Biochemist: The target is prefoldin subunit beta from a Candidatus Woesearchaeota archaeon: MDNVDKETKSKISRLQILEQRINSFILQKQTFQTQLLETENALGEIENSSETYKIVGNIMVSTEKNDLKNELTSKKDVLKLKVKNIEKEENKMREEANVLQKEVLSKIGK

The starting minibinder is: QRVPRIESAIRLPDGRIRAIPSEPVPDAPPEEAALEDENGELKPVYFEREGNRLVGRVFDTRAELEAYVRERRQ

Folding the sequences together gives this model.
């Protein structure tokens, strides 16, 4: 503990913060991926469904299949974009962490 | 404060109803709904969580729904 300089300790602390943020993005991505899979599965089930419904005041009434398909397709596209954006942010943070980790290791190794 | 809503649903080949909520459904409580049949009669529907999905069972009467719920809570 004693002779590790303050700059190296600060970089280690920043690495810990960065890892926590990466983990948060991973959890958020998993949530959107689950929703995406659910939406894609529902779109597949529409093809074999006998009826589709809209809920109005807790009452389920028949609706046109194509209207529901369009709604779910839009939801799918939004979710795909959200996943793509999170992956982009995750990759940026992993690159930052990799650079910082190399800096820390080179100082300790020397 | 916010009440999760089921805005759309799909009738599955086995006769059950798959809910499609307006928002993601992580811990939303089960919801009850009514399905209007061809005669205008309302059939109670009870939704349960099945993995990442809400799946509803259609009952002929309220009493049957209540008996079903009672059995599942034992």
């Amino acid at each position: 503990m004693d002779n590790v300089d303050k700059e190296t300790k600060s970089k280690i602390s920043r690495l810990q913060i960065l890892e926590q943020r990466i983990n948060s993005f991973i959890l958020q991505k998993q949530t959107f991926q689950t929703q995406l899979l659910e939406t894609e599965n529902a779109l597949g089930e529409i093809e074999n469904s006998s009826e589709t419904y809209k809920i109005v005041g807790n009452i389920m009434v028949s609706t046109e299949k194509n209207d529901l398909k369009n709604e779910l397709t839009s939801k799918k596209d939004v979710l795909k974009l959200k996943v793509k954006n999170i992956e982009k942010e995750e990759n940026k943070m992993r690159e930052e962490a990799n650079v910082l980790q190399k800096e820390v290791l080179s100082k300790i190794g020397k | 404060q916010r009440v999760p809503r089921i805005e759309s649903a799909i009738r599955l080949p086995d006769g059950r109803i798959r809910a499609i909520p307006s928002e993601p459904v992580p811990d939303a409580p089960p919801e009850e709904a009514a399905l209007e049949d061809e005669n205008g009669e309302l059939k109670p529907v009870y939704f349960e969580r099945e993995g990442n999905r809400l799946v509803g069972r259609v009952f002929d009467t309220r009493a049957e729904l209540e008996a079903y719920v009672r059995e599942r809570r034992q």

Structural biologist: All structures and binding outcomes here are computed predictions, not measurements.

Biochemist: Which direction does binding move with the binder mutations p.Pro24Thr and p.Ala33Lys?

Structural biologist: Upward, by prediction, making this the current lead. Binder position 24 releases target Gln35, while the longer Lys33 keeps target Met60 and also reaches Asn58. That reach may help, though neither mutation is tested alone.

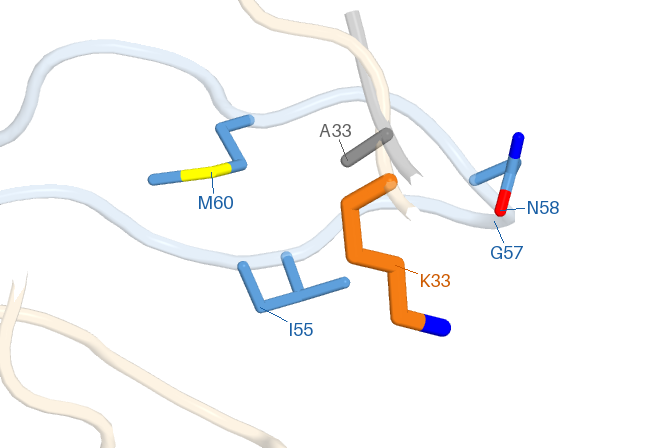
The p.Ala33Lys site, old side chain gray and new orange, with target Asn58 and Met60 in blue. Dashes in these pictures mark polar contacts in a single prediction; the text counts only contacts that most of the models share.

Biochemist: Are p.Ala9Val, p.Leu12His, p.Ile20Glu and p.Glu23Tyr together enhancing, neutral or detrimental?

Structural biologist: Strongly detrimental to predicted affinity, with no reliable pose. Binder Ala9 pairs backbones with target Tyr53, and binder Ile20 rests against target Ala42 and Leu72. Crowding the former site or charging the latter could be responsible.

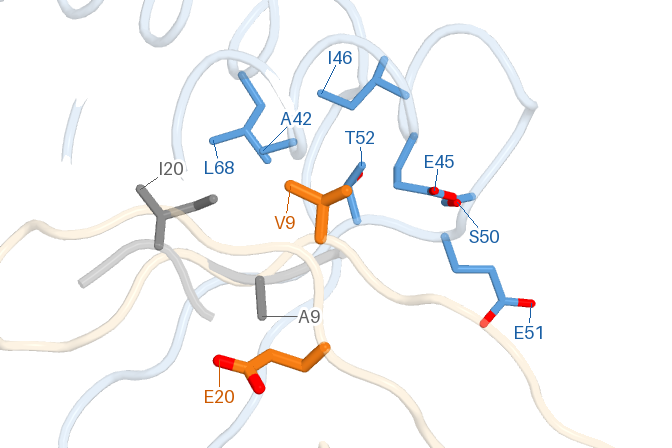
Mutations p.Ala9Val and p.Ile20Glu, with target Ala42, Thr52 and Leu68.

Biochemist: What is the net effect of p.Ile10Glu with p.Glu32Tyr?

Structural biologist: A large predicted loss, without convincing docking. Binder Glu32 only grazes the target, so the likelier cause is a carboxylate replacing Ile10 against nonpolar target Ala42 and Ile46.

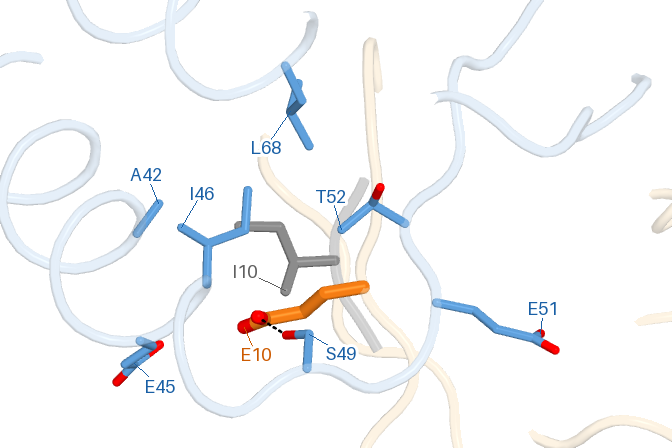
Mutation p.Ile10Glu, with target Ala42, Ile46 and Ser49.

Biochemist: Which way does binding go with p.Ile10Phe, p.Ala34Trp, p.Tyr46Leu and p.Arg53Lys?

Structural biologist: Upward in the model, and all four carry forward. Binder Phe10 keeps isoleucine's contacts and adds target Glu45 and Thr52, plausibly filling the space between helix and strand. In the binder, Lys53 gains a salt bridge to target Glu45, Trp34 retains its backbone pairing, and Leu46 makes no lasting contact.

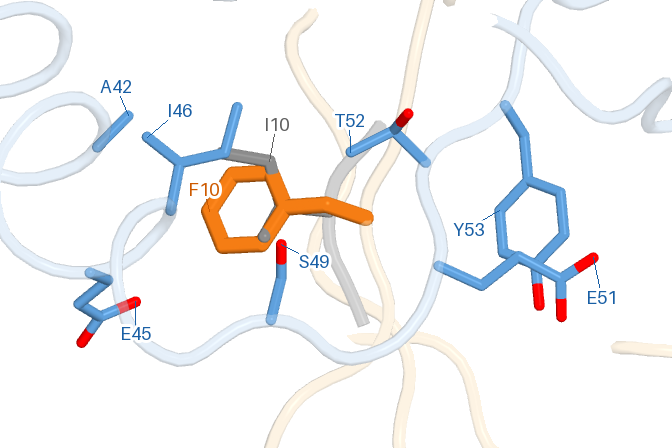
Mutation p.Ile10Phe, with target Glu45, Ile46 and Thr52.

Biochemist: How would you classify p.Ala9Met, p.Glu23Gln and p.Asn52Thr?

Structural biologist: Detrimental, as computed. Binder Met9 adds packing against target Tyr53, Lys54, Ile55 and Met60, but binder Ile6, Ile20 and Thr24 lose contacts. The other mutated sites remain peripheral, so methionine may be displacing its neighbors.

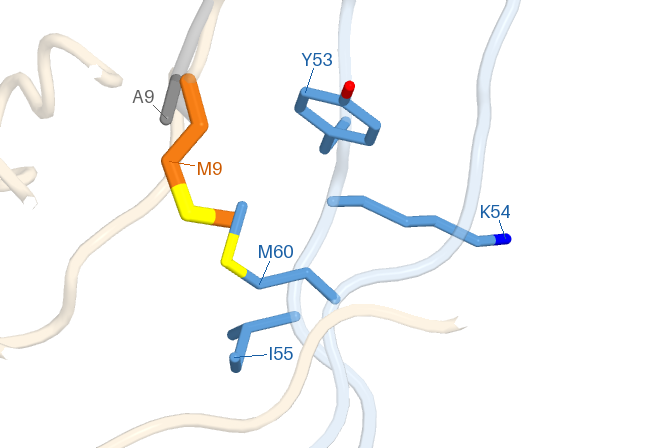
Mutation p.Ala9Met, with target Tyr53, Ile55 and Met60.

Biochemist: What is the net result of p.Glu23Asn, p.Thr24Ser, p.Glu32Ile and p.Val45Arg?

Structural biologist: A loss in predicted binding. Binder Ser24 lacks threonine's hydrogen bond and packing with target Glu38, and binder Arg45 brings charge against target Met60. Either could contribute.

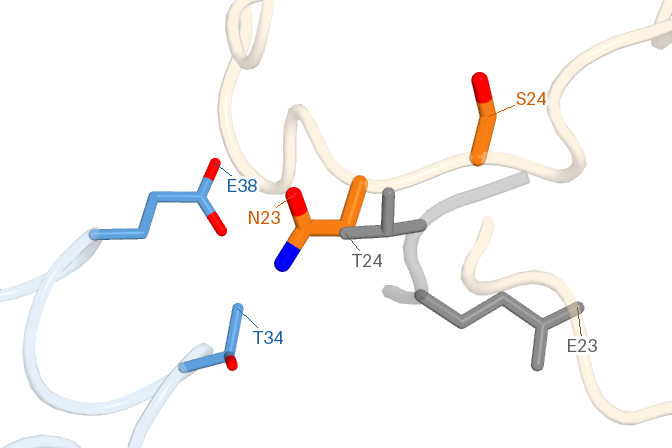
Mutations p.Thr24Ser and p.Glu23Asn, with target Thr34 and Glu38, the old binder overlaid on the new pose.

Biochemist: Where does binding move with p.Ile6Val, p.Ser8Asn and p.Ile20Leu?

Structural biologist: Nowhere; the prediction stays about flat and the current lead stands. Binder Val6 trades target Ile55 for Lys54, binder Leu20 trades target Leu68 for Ala42, and binder Asn8 adds a hydrogen bond to target Glu71. Gains and losses seem to cancel.

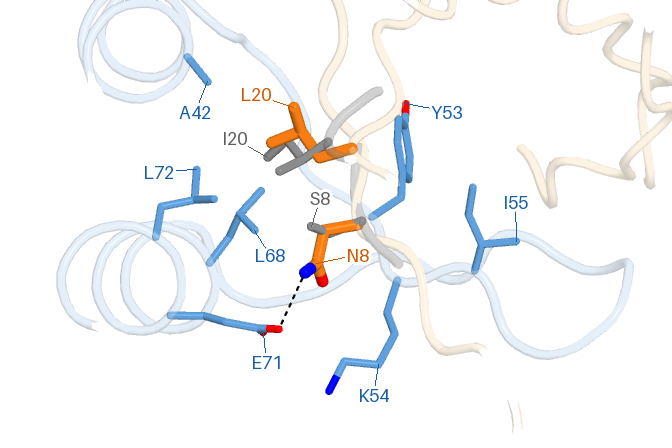
Mutations p.Ser8Asn and p.Ile20Leu, with target Ala42, Leu68 and Glu71.

Biochemist: Are p.Ile6Arg, p.Ala9Gln and p.Lys33Glu enhancing, neutral or detrimental?

Structural biologist: Severely detrimental in the prediction, which yields no trustworthy complex. Binder Ile6 and Lys33 both lean on target Ile55 in the current lead. Altering their charges while enlarging position 9 may disrupt the strand pairing.

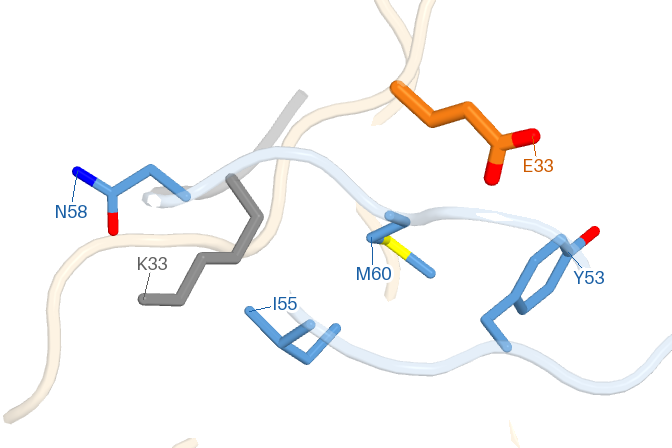
Mutation p.Lys33Glu, overlaid on the earlier pose, with target Ile55, Asn58 and Met60.

Biochemist: What is the net effect of p.Ile6Thr with p.Leu35Met?

Structural biologist: A modelled loss in binding. Binder Met35 keeps leucine's partners, target Tyr53 and Met60, but the smaller, polar Thr6 only brushes target Ile55, suggesting weaker hydrophobic packing.

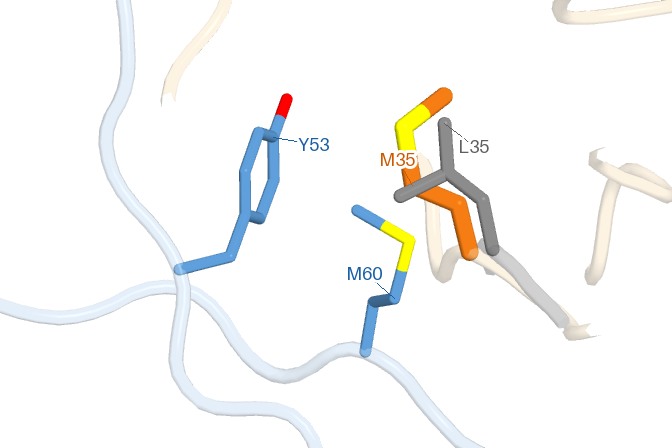
Mutation p.Leu35Met, with target Tyr53 and Met60.

Biochemist: Which direction does binding take with p.Ser8Gly, p.Glu31Ile and p.Glu36Leu?

Structural biologist: Upward, by prediction; this becomes the current lead. Where glutamate hardly engages, binder Leu36 pairs backbones with target Met60 and meets target Val61, a plausible hydrophobic gain. Binder Gly8 loosens against target Leu68, binder Ile31 stays uninvolved, and binder Glu7 gains a salt bridge to target Lys75.

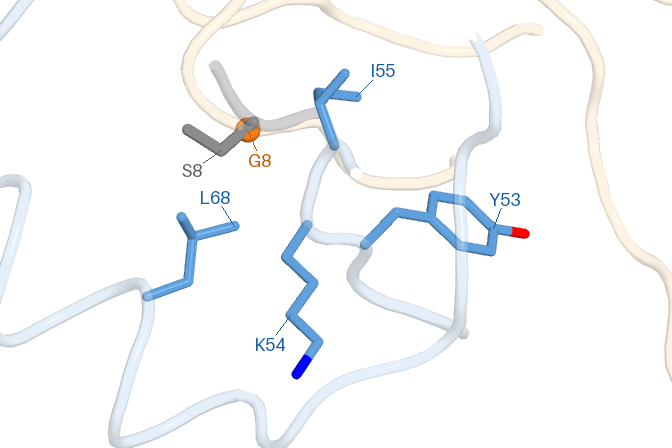
Mutation p.Ser8Gly, with target Tyr53, Ile55 and Leu68.

Biochemist: How do you classify p.Arg11Lys, p.Leu35Pro, p.Leu36Ile and p.Glu38Asp?

Structural biologist: Strongly detrimental to computed affinity. Binder Lys11 loses arginine's salt bridge to target Glu51 and hydrogen bonds to target Ser50 and Tyr53. Binder Pro35 gives up most of leucine's packing and, lacking an amide hydrogen, may distort its strand.

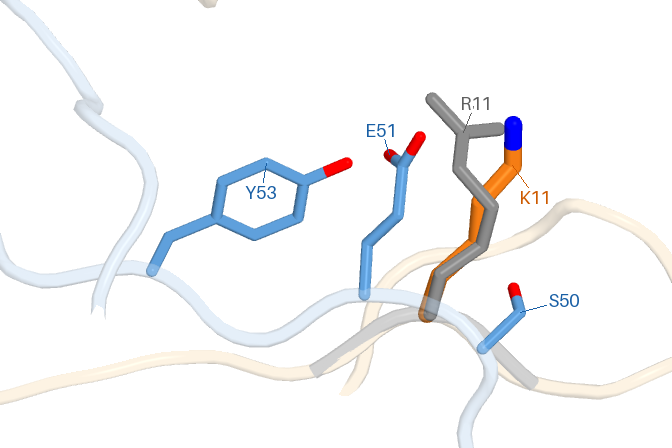
Mutation p.Arg11Lys, with target Ser50, Glu51 and Tyr53.

Biochemist: What is the net result of p.Phe10Arg, p.Arg11Pro, p.Ile20Val and p.Lys33Arg?

Structural biologist: A large predicted loss, with the binder's placement uncertain. Its Arg10 puts charge where phenylalanine covers target Ala42 and Ile46, and its Pro11 probably breaks backbone pairing with target Ser50 and Glu51.

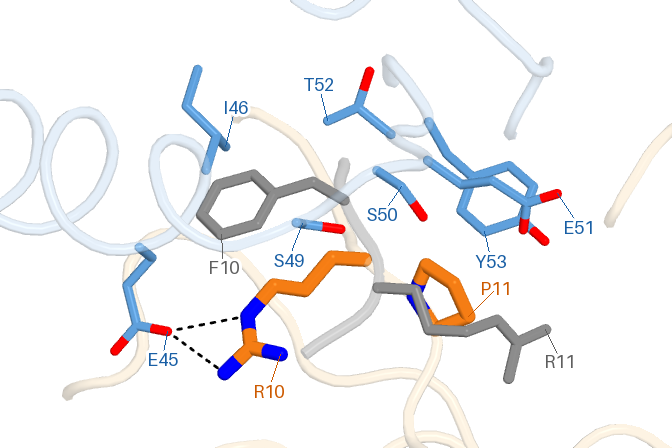
Mutations p.Phe10Arg and p.Arg11Pro, with target Ile46, Ser50 and Glu51.

Biochemist: Which way does binding go with p.Ile6Met and p.Arg11Asn?

Structural biologist: Downward in the model. Binder Met6 still meets target Ile55. Binder Asn11 hydrogen-bonds around target Ser49 and Ser50, which apparently cannot replace arginine's salt bridge to target Glu51 and its reach to Tyr53.

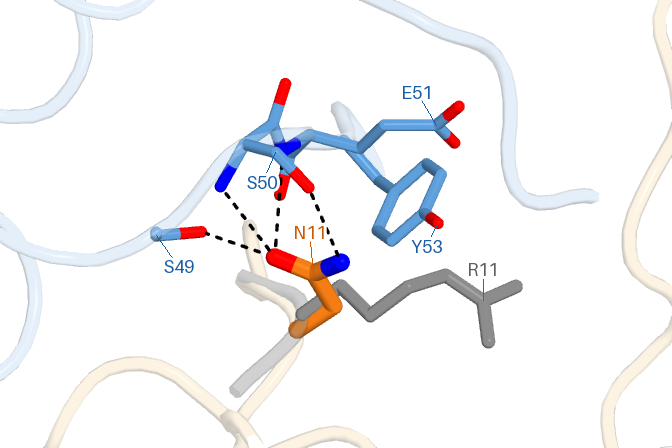
Mutation p.Arg11Asn, with target Ser49, Ser50 and Glu51.

Biochemist: Are p.Ala9Lys, p.Leu36Ile and p.Lys53Tyr enhancing, neutral or detrimental?

Structural biologist: Highly detrimental, as predicted binding goes, and no dependable pose emerges. Lysine may not fit where binder Ala9 nestles against target Tyr53, and tyrosine at binder position 53 cannot keep the salt bridge to target Glu45.

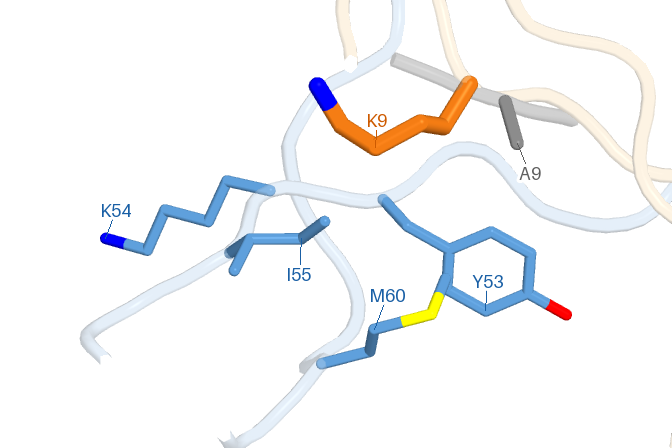
Mutation p.Ala9Lys, with target Tyr53, Lys54 and Ile55.

Biochemist: What is the net effect of p.Phe10Val with p.Leu36Lys?

Structural biologist: A steep loss in modelled binding. Binder Val10 no longer reaches target Ala42, Glu45 or Thr52, and binder Arg18 loses hydrogen bonds to that helix. Underfilling seems likely, though binder Lys36 also places charge beside target Val61.

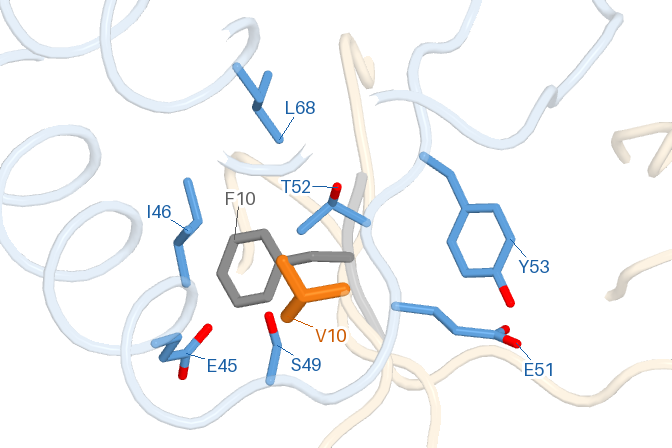
Mutation p.Phe10Val, with target Glu45, Ile46 and Thr52.

Biochemist: Where does binding move with p.Glu7Asp, p.Gly8Glu, p.Arg11Leu and p.Leu54Phe?

Structural biologist: Downward, by prediction. Binder positions 7 and 11 lose their salt bridges to target Lys75 and Glu51. Binder Glu8 gains one with target Lys54 but sits near target Glu71, so the electrostatic balance may worsen.

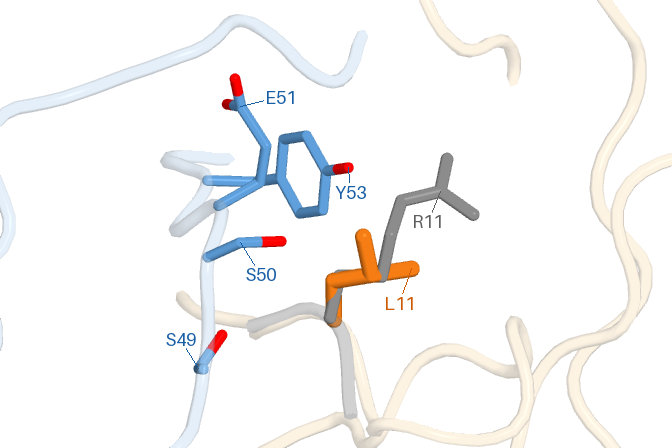
Mutation p.Arg11Leu, with target Ser49, Glu51 and Tyr53.

Biochemist: How would you classify p.Arg11His, p.Ser22Pro and p.Phe47Tyr?

Structural biologist: Strongly detrimental in the model, with no credible docking. Histidine probably cannot reproduce binder Arg11's bonds to target Glu51 and Tyr53, while binder Tyr47 adds a hydroxyl to a ring that lies against target Met60.

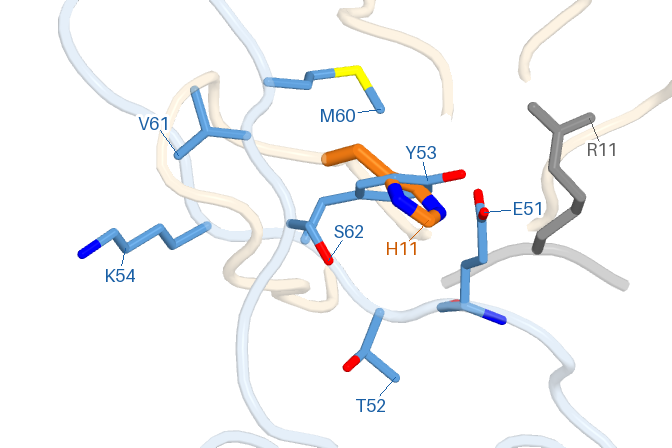
Mutation p.Arg11His, overlaid on the earlier pose, with target Glu51 and Tyr53.

Biochemist: What is the net result of p.Ala9Leu, p.Thr24Arg and p.Phe47Tyr?

Structural biologist: A large computed loss, again without a reliable pose. Bulk at binder position 9 is a recurring suspect, but Tyr47 recurs too, and replacing binder Thr24 removes the hydroxyl available to target Glu38.

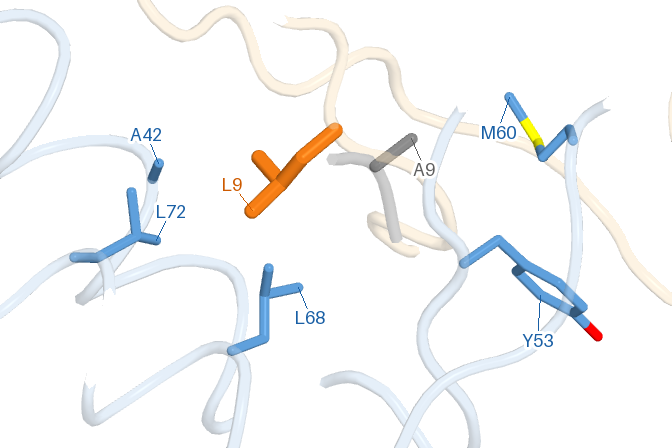
Mutation p.Ala9Leu, with target Tyr53 and Met60.

Biochemist: Which direction does binding move with p.Phe10Tyr, p.Ser22Gln and p.Leu35Ile?

Structural biologist: Downward in the prediction. Binder Tyr10 and Ile35 keep their packing partners, and Tyr10 even adds a hydrogen bond to target Glu45. These contacts don't explain the decline, although binder Arg18 loses some hold on the target helix.

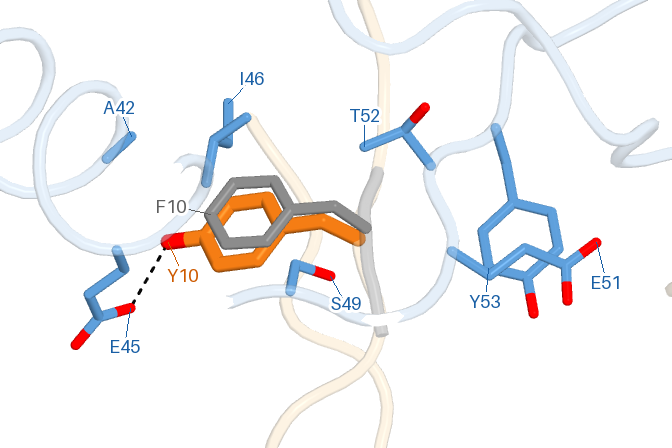
Mutation p.Phe10Tyr, with target Ala42, Glu45 and Ile46.

Biochemist: Which design comes out best overall?

Structural biologist: The one combining p.Ser8Gly, p.Ile10Phe, p.Pro24Thr, p.Glu31Ile, p.Ala33Lys, p.Ala34Trp, p.Glu36Leu, p.Tyr46Leu and p.Arg53Lys, predicted to bind far better than the start: QRVPRIEGAFRLPDGRIRAIPSETVPDAPPIEKWLLDENGELKPVLFEREGNKLVGRVFDTRAELEAYVRERRQ

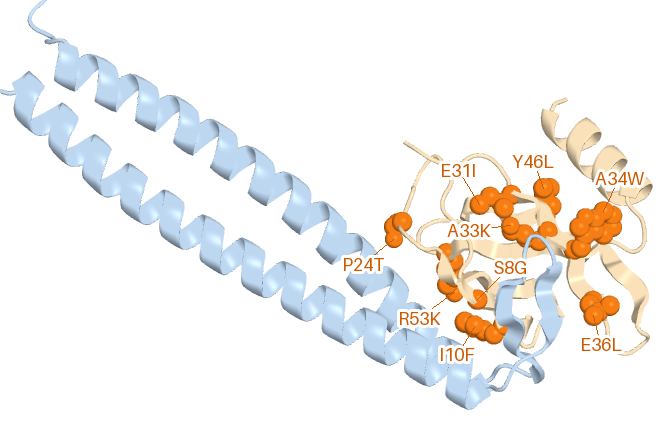
The final complex, target pale blue and binder pale orange, with mutated side chains as orange spheres.

Biochemist: What does this target want from a binder?

Structural biologist: The predictions favor backbone pairing along the target's strands: binder positions 9 and 11 with target Ser50, Glu51 and Tyr53, and binder positions 34 and 36 with target Asn58 and Met60. They favor a small Ala9 in the binder, an aromatic Phe10 between the target's helix and strand, and a long, cationic Arg11 reaching target Glu51 and Tyr53.

Around these, the binder's nonpolar Ile6, Ile17, Ile20, Leu35, Leu36 and Phe47 cover hydrophobic surface, its Thr24 and Lys33 supply hydrogen bonds, and its Arg18, Arg49 and Lys53 complement target Glu38 and Glu45.

The predictions argue against enlarging binder position 9, shrinking or charging position 10, replacing Arg11, or putting proline in the pairing strands. Because every variant combines mutations, each single-position preference remains an inference.